A minibinder against the E6 protein of Taupapillomavirus 1

The target was protein E6 from Taupapillomavirus 1. Its binding site comprised one face of a helix, with both hydrophobic and polar side chains, and an adjoining patch of strands and loops that carried several arginines.

Target sequence: MAKPMRIRSLCEETGSTASSILISCIFCLKLLTEEEKLLFDRKFLSLVWRGDSPFGICERCCWQRAQLDCILNRDCCLEADGVQALFQRPLCSLIVRCMCCLRPLSLEEKNWCAATGQTFMLVRRHWRSTCPTCLASL

Starting binder, 77 residues: MTIREEFVERTKRRYSGLSKGDLALLTFILLQVLETFMEQNAEYVRKGGEAHAEEFVSDFMERVKQDLDDLDEIAYN

The two are predicted to dock like this:
């Protein structure tokens, strides 16, 4: 049986709840809060298994590492027209995560980024932009 | 060129293109990550002193690289 990638699936497999299951952050080793476990799944993040131990990521470490990744591994920044022209991909086919929180952007959010002139950053092989929630918090 | 001199030149080259805002953010976050790394490696830090400074920096930077590979796995696995 393949190891589950979602905390919800692990809870089902083990007879646990989000409040009862213990998930450590892979970076700081502190336990995720119940809210962080729910958010982990809502962001479509995948558990990392080290042996039989599942690891997720807490919100503080997520922000820290996502920002480091964007600073240290940035290849280019393009407006939506540039991305589509150079990489020949429409926004609807493009997976874009927030550079601050890693939440995947919906098509509406990607279109909003394009319409408001937000840039799309290529970080290694993956696209980043800034979701409306994180942009509002700046 | 010494190992220290080569490291300094490589670092200048790698970060010379960052904006002042990016450098400030990088510095702020790296200091937070370093603090966690030192807590997780308290025995090593306690023993270390200057004799292990180059090894400590190398180990820390390797941990940062590994962390970003792990982030990629969490986000895109």
């Amino acid at each position: 049986m393949a190891k589950p990638m979602r905390i919800r699936s692990l809870c089902e497999e083990t007879g646990s709840t989000a409040s009862s299951i213990l998930i450590s952050c892979i970076f700081c080793l502190k336990l995720l809060t119940e809210e962080e476990k729910l958010l982990f799944d809502r962001k479509f993040l995948s558990l990392v298994w080290r042996g039989d131990s599942p690891f997720g990521i807490c919100e503080r470490c997520c922000w820290q590492r996502a920002q480091l990744d964007c600073i240290l591994n940035r290849d280019c920044c393009l407006e939506a027209d540039g991305v589509q022209a150079l990489f020949q991909r429409p926004l609807c086919s493009l997976i874009v995560r927030c550079m601050c929180c890693l939440r995947p952007l919906s098509l509406e959010e990607k279109n909003w980024c394009a319409a408001t002139g937000q840039t799309f950053m290529l970080v290694r092989r993956h696209w980043r932009s800034t979701c409306p929630t994180c942009l509002a918090s700046l | 060129m010494t190992i220290r001199e080569e490291f300094v030149e490589r670092t200048k080259r790698r970060y010379s293109g960052l904006s002042k805002g990016d450098l400030a953010l990088l510095t702020f976050i790296l200091l937070q990550v370093l603090e966690t790394f030192m807590e997780q490696n308290a025995e090593y830090v306690r023993k270390g002193g200057e004799a292990h400074a180059e090894e400590f920096v190398s180990d820390f930077m390797e941990r940062v690289k590994q962390d970003l590979d792990d982030l990629d796995e969490i986000a895109y696995n």

Nothing was measured at the bench; all structures and effects on binding were computed.

At the start, binder helix 2 lay along the target helix, from W63 to L72. Binder helix 4 ran from target F27 and R65 onto the strands, setting acidic side chains against target R50, R65 and R124. Each design was made from the best one so far, which I call the reference, and compared with it.

My guess from the model was that I29Y weakened binding. Binder I29 had nestled among target W63, Q64, Q67 and L68. The tyrosine added a hydrogen bond to Q67 but left W63, and binder L25 and F28 lost that tryptophan too. The larger ring probably disturbed the fit between the helices, and isoleucine was retained.

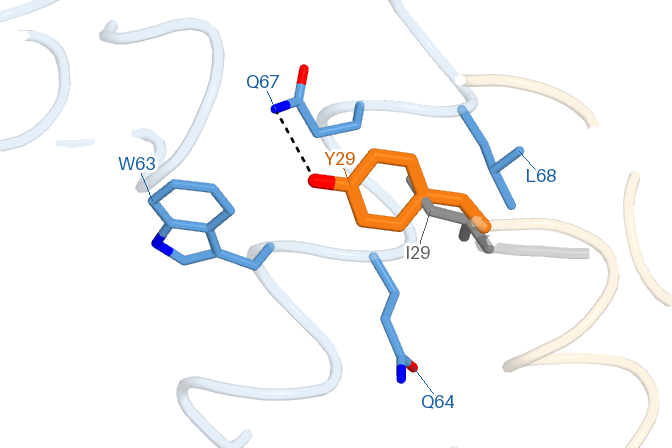
I29Y with target W63, Q64, Q67 and L68, showing the old side chain in gray, the new one in orange and target residues in blue. The close-ups each come from a single predicted structure, whose polar contacts are dashed; only those that persist from model to model count as bonds in the text.

The predicted interaction with E6 benefited from Y44R, which became the reference. Neither tyrosine nor arginine at this position in binder helix 3 made lasting contact with the target, so the interface did not explain the gain.

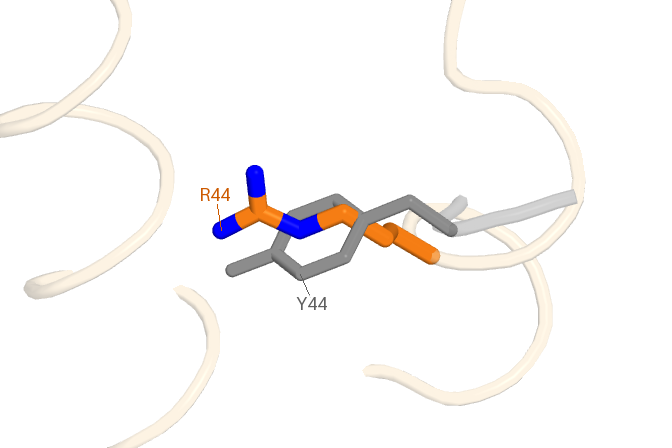
Y44R, with no target residue near enough to draw.

With R10Q, computed binding came out about equal to the reference. This residue in binder helix 1 had no stable target partner before or after. Binder D72 slipped off target R124 at no evident cost, and the mutation was not kept.

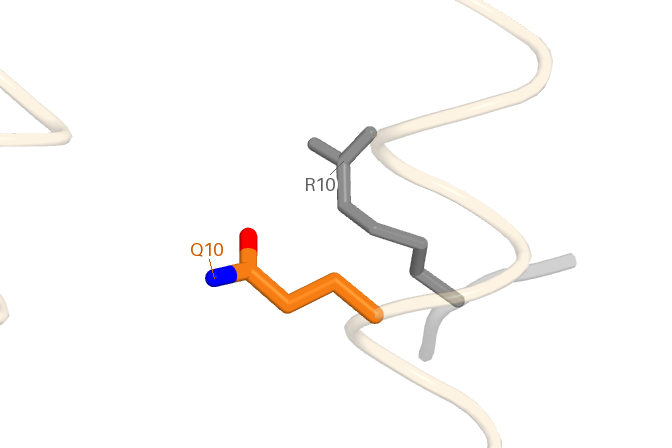
R10Q, with no target residue within drawing range.

The next design paired D70M with A75G and was predicted to bind about as tightly as the reference. Methionine gave up the aspartate's salt bridge to target R50 and its contact with I26, staying on F27 and reaching V48. Glycine lost the alanine's packing against target R97 but preserved the backbone hydrogen bond, which needs no side chain. New hydrophobic contact may have offset the losses. Neither mutation was carried forward.

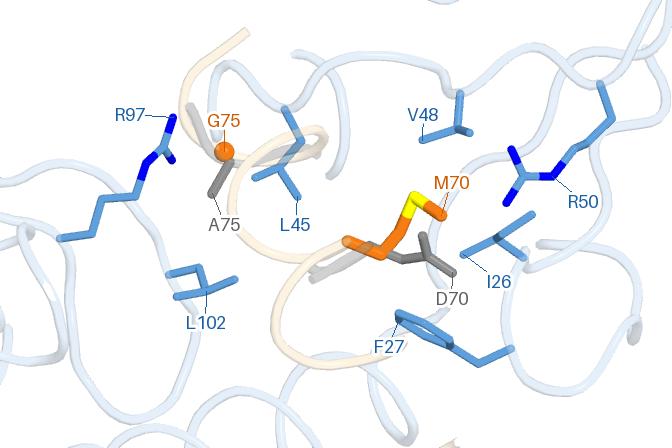
D70M and A75G with target I26, F27, V48, R50 and R97.

I read the prediction for F28W with D70E as leaving binding essentially unchanged. Binder F28 had rested on target W63, whereas the tryptophan found no consistent partner. Glutamate 70 lay against target I26, F27 and V48 but lacked the R50 salt bridge, again suggesting that this bridge was dispensable. The reference stood.

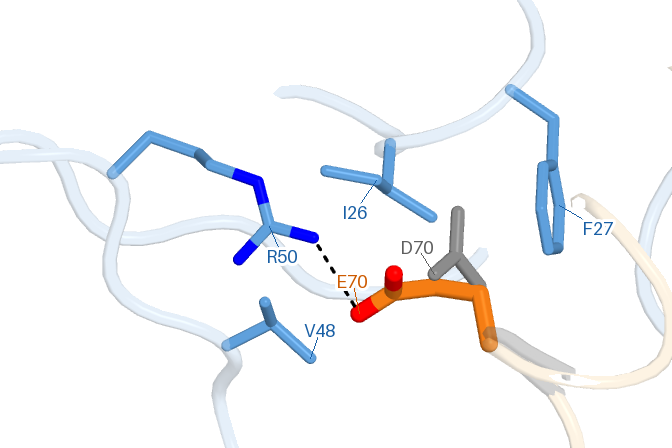
D70E with target I26, F27, V48 and R50.

The modelled interaction was largely unaffected by L25I with L26I. Both isoleucines held on to target I71, while binder residue 25 lost target W63 and residue 26 traded target L72 for L68. This hydrophobic stretch seemed tolerant of a change in branching, but the leucines stayed.

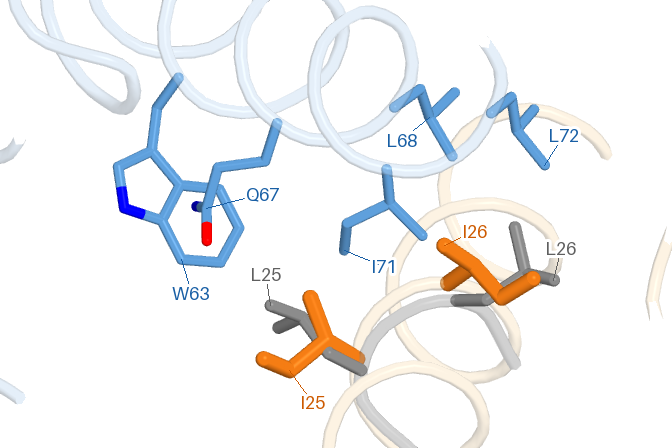
L25I and L26I with target W63, Q67, L68, I71 and L72.

With Q40Y, predicted binding came out level with the reference. The binder's glutamine had only grazed target F27 in that model; tyrosine leaned on target C28 and hydrogen-bonded to its backbone. The added contact brought no clear benefit, and the mutation was dropped.

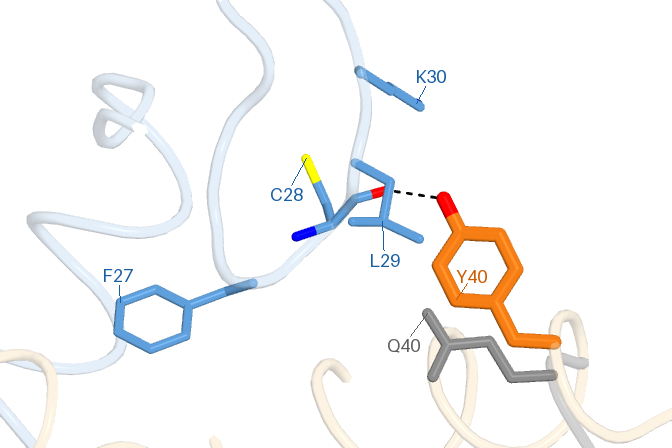
Q40Y with target F27, C28, L29 and K30.

Combining L18I and V33W gave a far looser predicted binder than the reference, and both were discarded. Binder residue 18 touched target I71 either way. Binder V33 had sat against target R65, and tryptophan extended to target L68 as well. Meanwhile binder I29 lost target Q67, binder L68 lost target L68, and binder D72 lost its hydrogen bond to target H126. I suspected that the indole crowded the interface, although the pair did not isolate it.

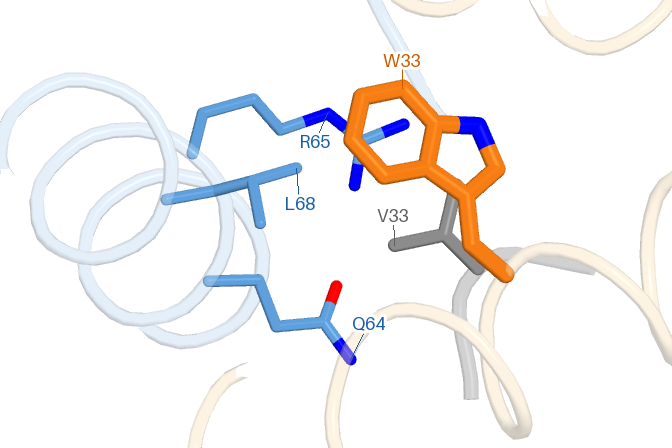
V33W with target Q64, R65 and L68.

On the model's evidence, I expected V33A to weaken binding. Alanine scarcely reached target R65, where valine had packed, and binder I74 also came away from target F40. Valine's two extra methyl groups probably filled useful space against the arginine, so valine remained.

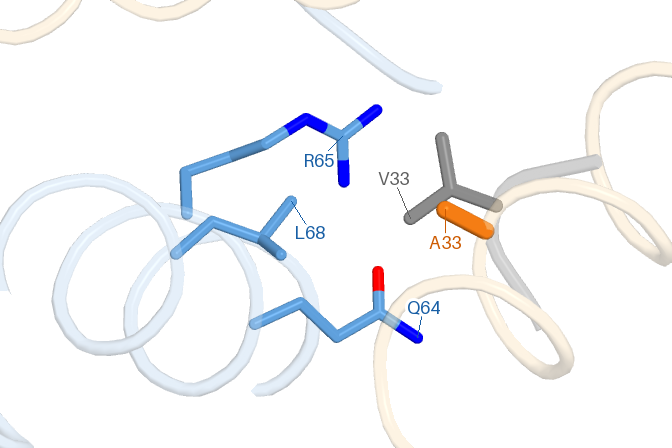
V33A with target Q64, R65 and L68.

The computed interaction benefited greatly from M1N with M61F, and both joined Y44R in the new reference. Neither the binder's N-terminal residue nor position 61 in helix 4 engaged the target consistently, before or after, and binder L25 actually lost target W63. The contacts therefore did not account for the gain. Phenylalanine might have improved the binder's internal packing, but that was conjecture, and neither mutation was tested alone.

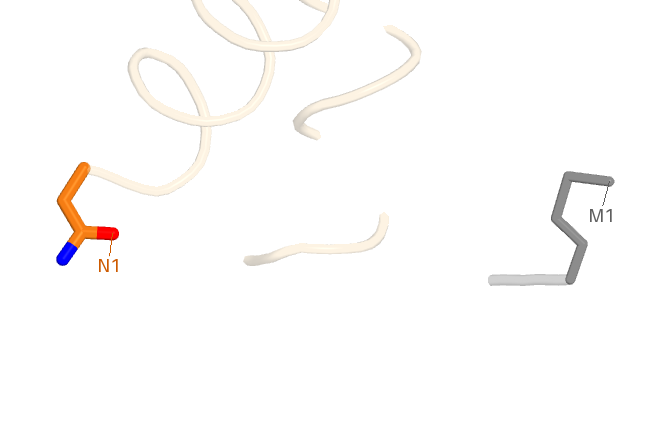
M1N, with the old binder superposed on the new pose and no target residue near enough to draw.

With L68E and E73R, modelled binding came out about equal to this new reference. Binder L68 had packed against target R65, L68 and D69. Glutamate instead hydrogen-bonded to target N73 and touched R124, while sitting close to the like charge of target D69. Binder residue 73 stayed on target V48 despite its reversed charge, and the salt bridge to target R124 passed from binder D69 to D72. The polar gains may have balanced the lost packing and repulsion. Neither mutation was kept.

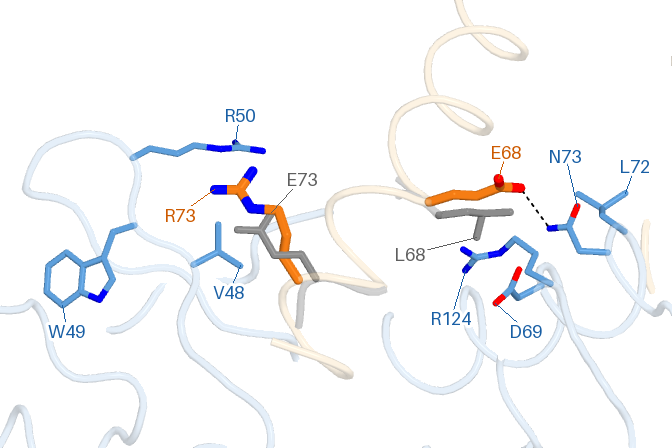
L68E and E73R with target V48, R50, D69, N73 and R124.

The design carrying I74R was predicted to be about as tight a binder as the reference. Binder I74 had occupied a hydrophobic pocket formed by target F40, L45, V48 and I57. Arginine retained V48 and I57, presumably through its aliphatic stem, preserved the backbone pairing with target S46, and added hydrogen bonds to S46 and the backbone of target L47. These may have compensated for leaving F40 and L45. Isoleucine stayed.

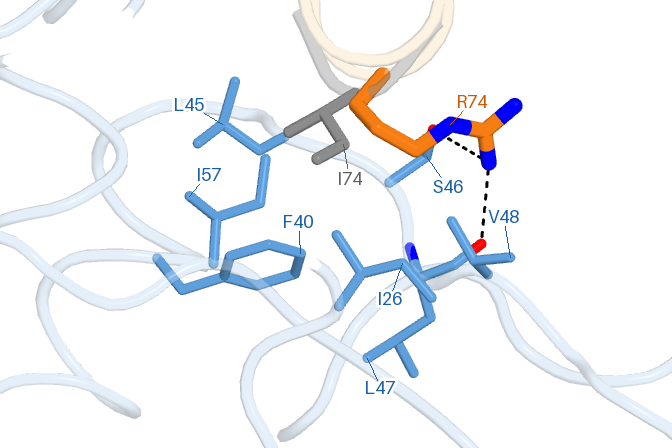
I74R with target F40, L45, S46, L47, V48 and I57.

My reading of the model was that V33Y with D70E weakened binding, and the pair was set aside. Binder V33 now lay against target Q64 and R65; tyrosine left Q64, hydrogen-bonded to R65 and reached target L68. Binder Q32 and Q40 lost their hydrogen bonds to target Q64 and F27, respectively. Glutamate 70 exchanged target I26 for V48 and kept the R50 salt bridge. Since D70E had been tolerated in another pair, bulk at position 33 was the likelier cause, though unproven.

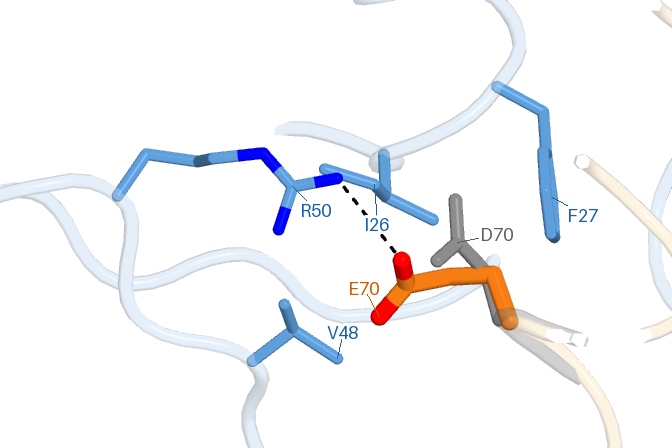
D70E with target I26, F27, V48 and R50.

The predicted interaction was essentially unaffected by D72I. The binder's aspartate had hydrogen-bonded to target H126, whereas isoleucine lay against both H126 and R124. This looked like an even exchange of polar for nonpolar contact, and the reference was unchanged.

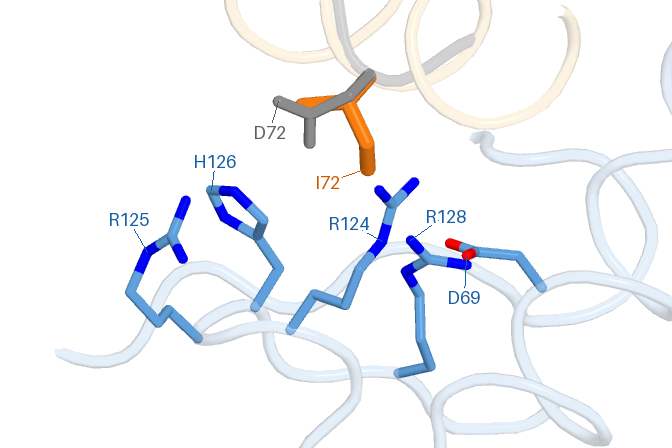
D72I with target D69, R124, R125, H126 and R128.

With L26M, computed binding came out much the same as for the reference. Methionine covered target I71 and L72 just as leucine had, and binder D22 gained contact with target I71. The patch appeared to accept various aliphatic shapes, and leucine was retained.

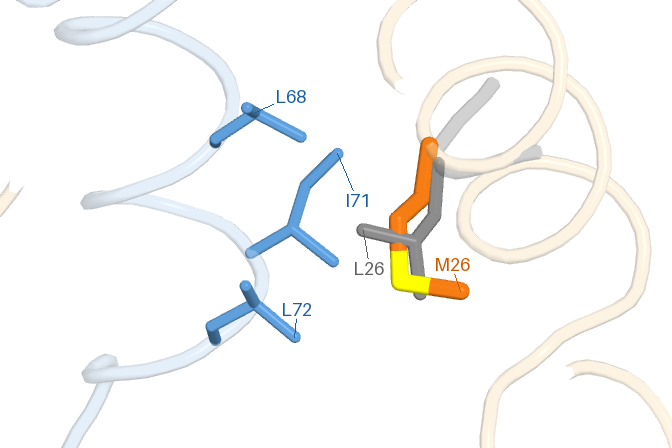
L26M with target L68, I71 and L72.

Pairing Q32D with E73W gave a binder predicted to be about as tight as the reference. Aspartate 32 kept the hydrogen bond to target Q64 and added a salt bridge to target R60. Tryptophan 73 spread beyond the glutamate's partner, target V48, to M5 and S46. The extra contacts did not translate into a gain, and neither mutation was adopted.

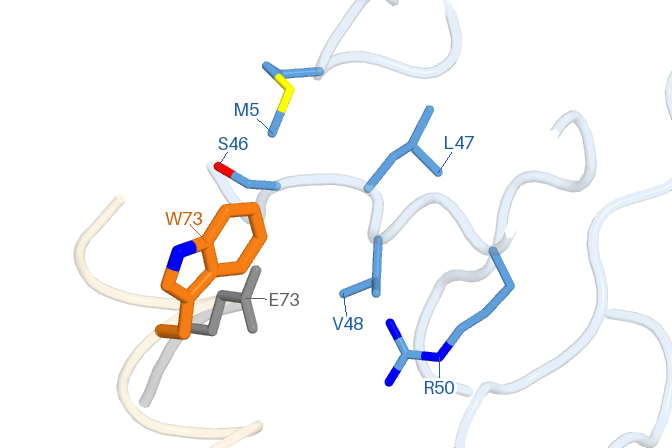
E73W with target M5, S46, L47, V48 and R50.

The best design overall carried M1N, Y44R and M61F. It was predicted to bind far better than the starting binder, with a confidently modelled interface.

Final sequence: NTIREEFVERTKRRYSGLSKGDLALLTFILLQVLETFMEQNAERVRKGGEAHAEEFVSDFFERVKQDLDDLDEIAYN

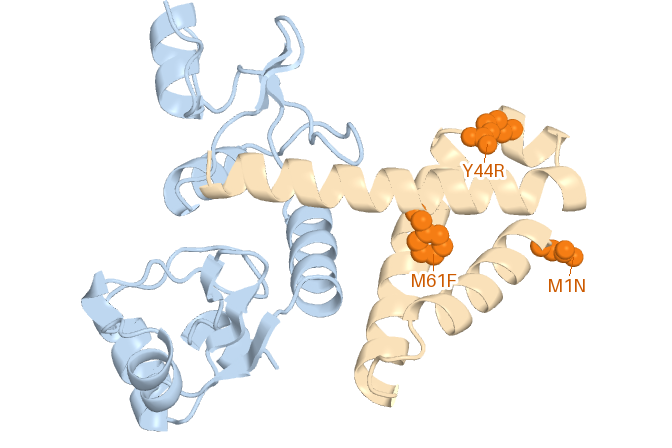
The whole final complex, with the target in pale blue, the binder in pale orange and side chains that differ from the start as orange spheres.

Against this target, the predictions favored a binder whose helix 2 fitted the target helix with compact hydrophobic side chains: isoleucine at 29, among target W63, Q64, Q67 and L68, and valine at 33, against target Q64 and R65. They argued against tyrosine at 29, alanine at 33 and, from paired mutations only, large aromatics at 33. Binder positions 25 and 26 accepted the aliphatic alternatives tried near target I71 and L72.

In helix 4, the favored model set binder D67, D69 and D70 against target R65, R124 and R50, binder L71 on target L102, binder I74 in the hydrophobic pocket with its backbone paired to target S46, and binder Y76 against target R97, H126 and R128. Binder positions 67, 69, 71 and 76 were never varied, while 68, 70 and 72 to 75 tolerated quite different chemistry without improving. Simply adding contacts did not help. The predicted gains all came from positions without lasting target contact, so the predictions favored preserving the close fit of helix 2 while exploring the rest of the binder's scaffold.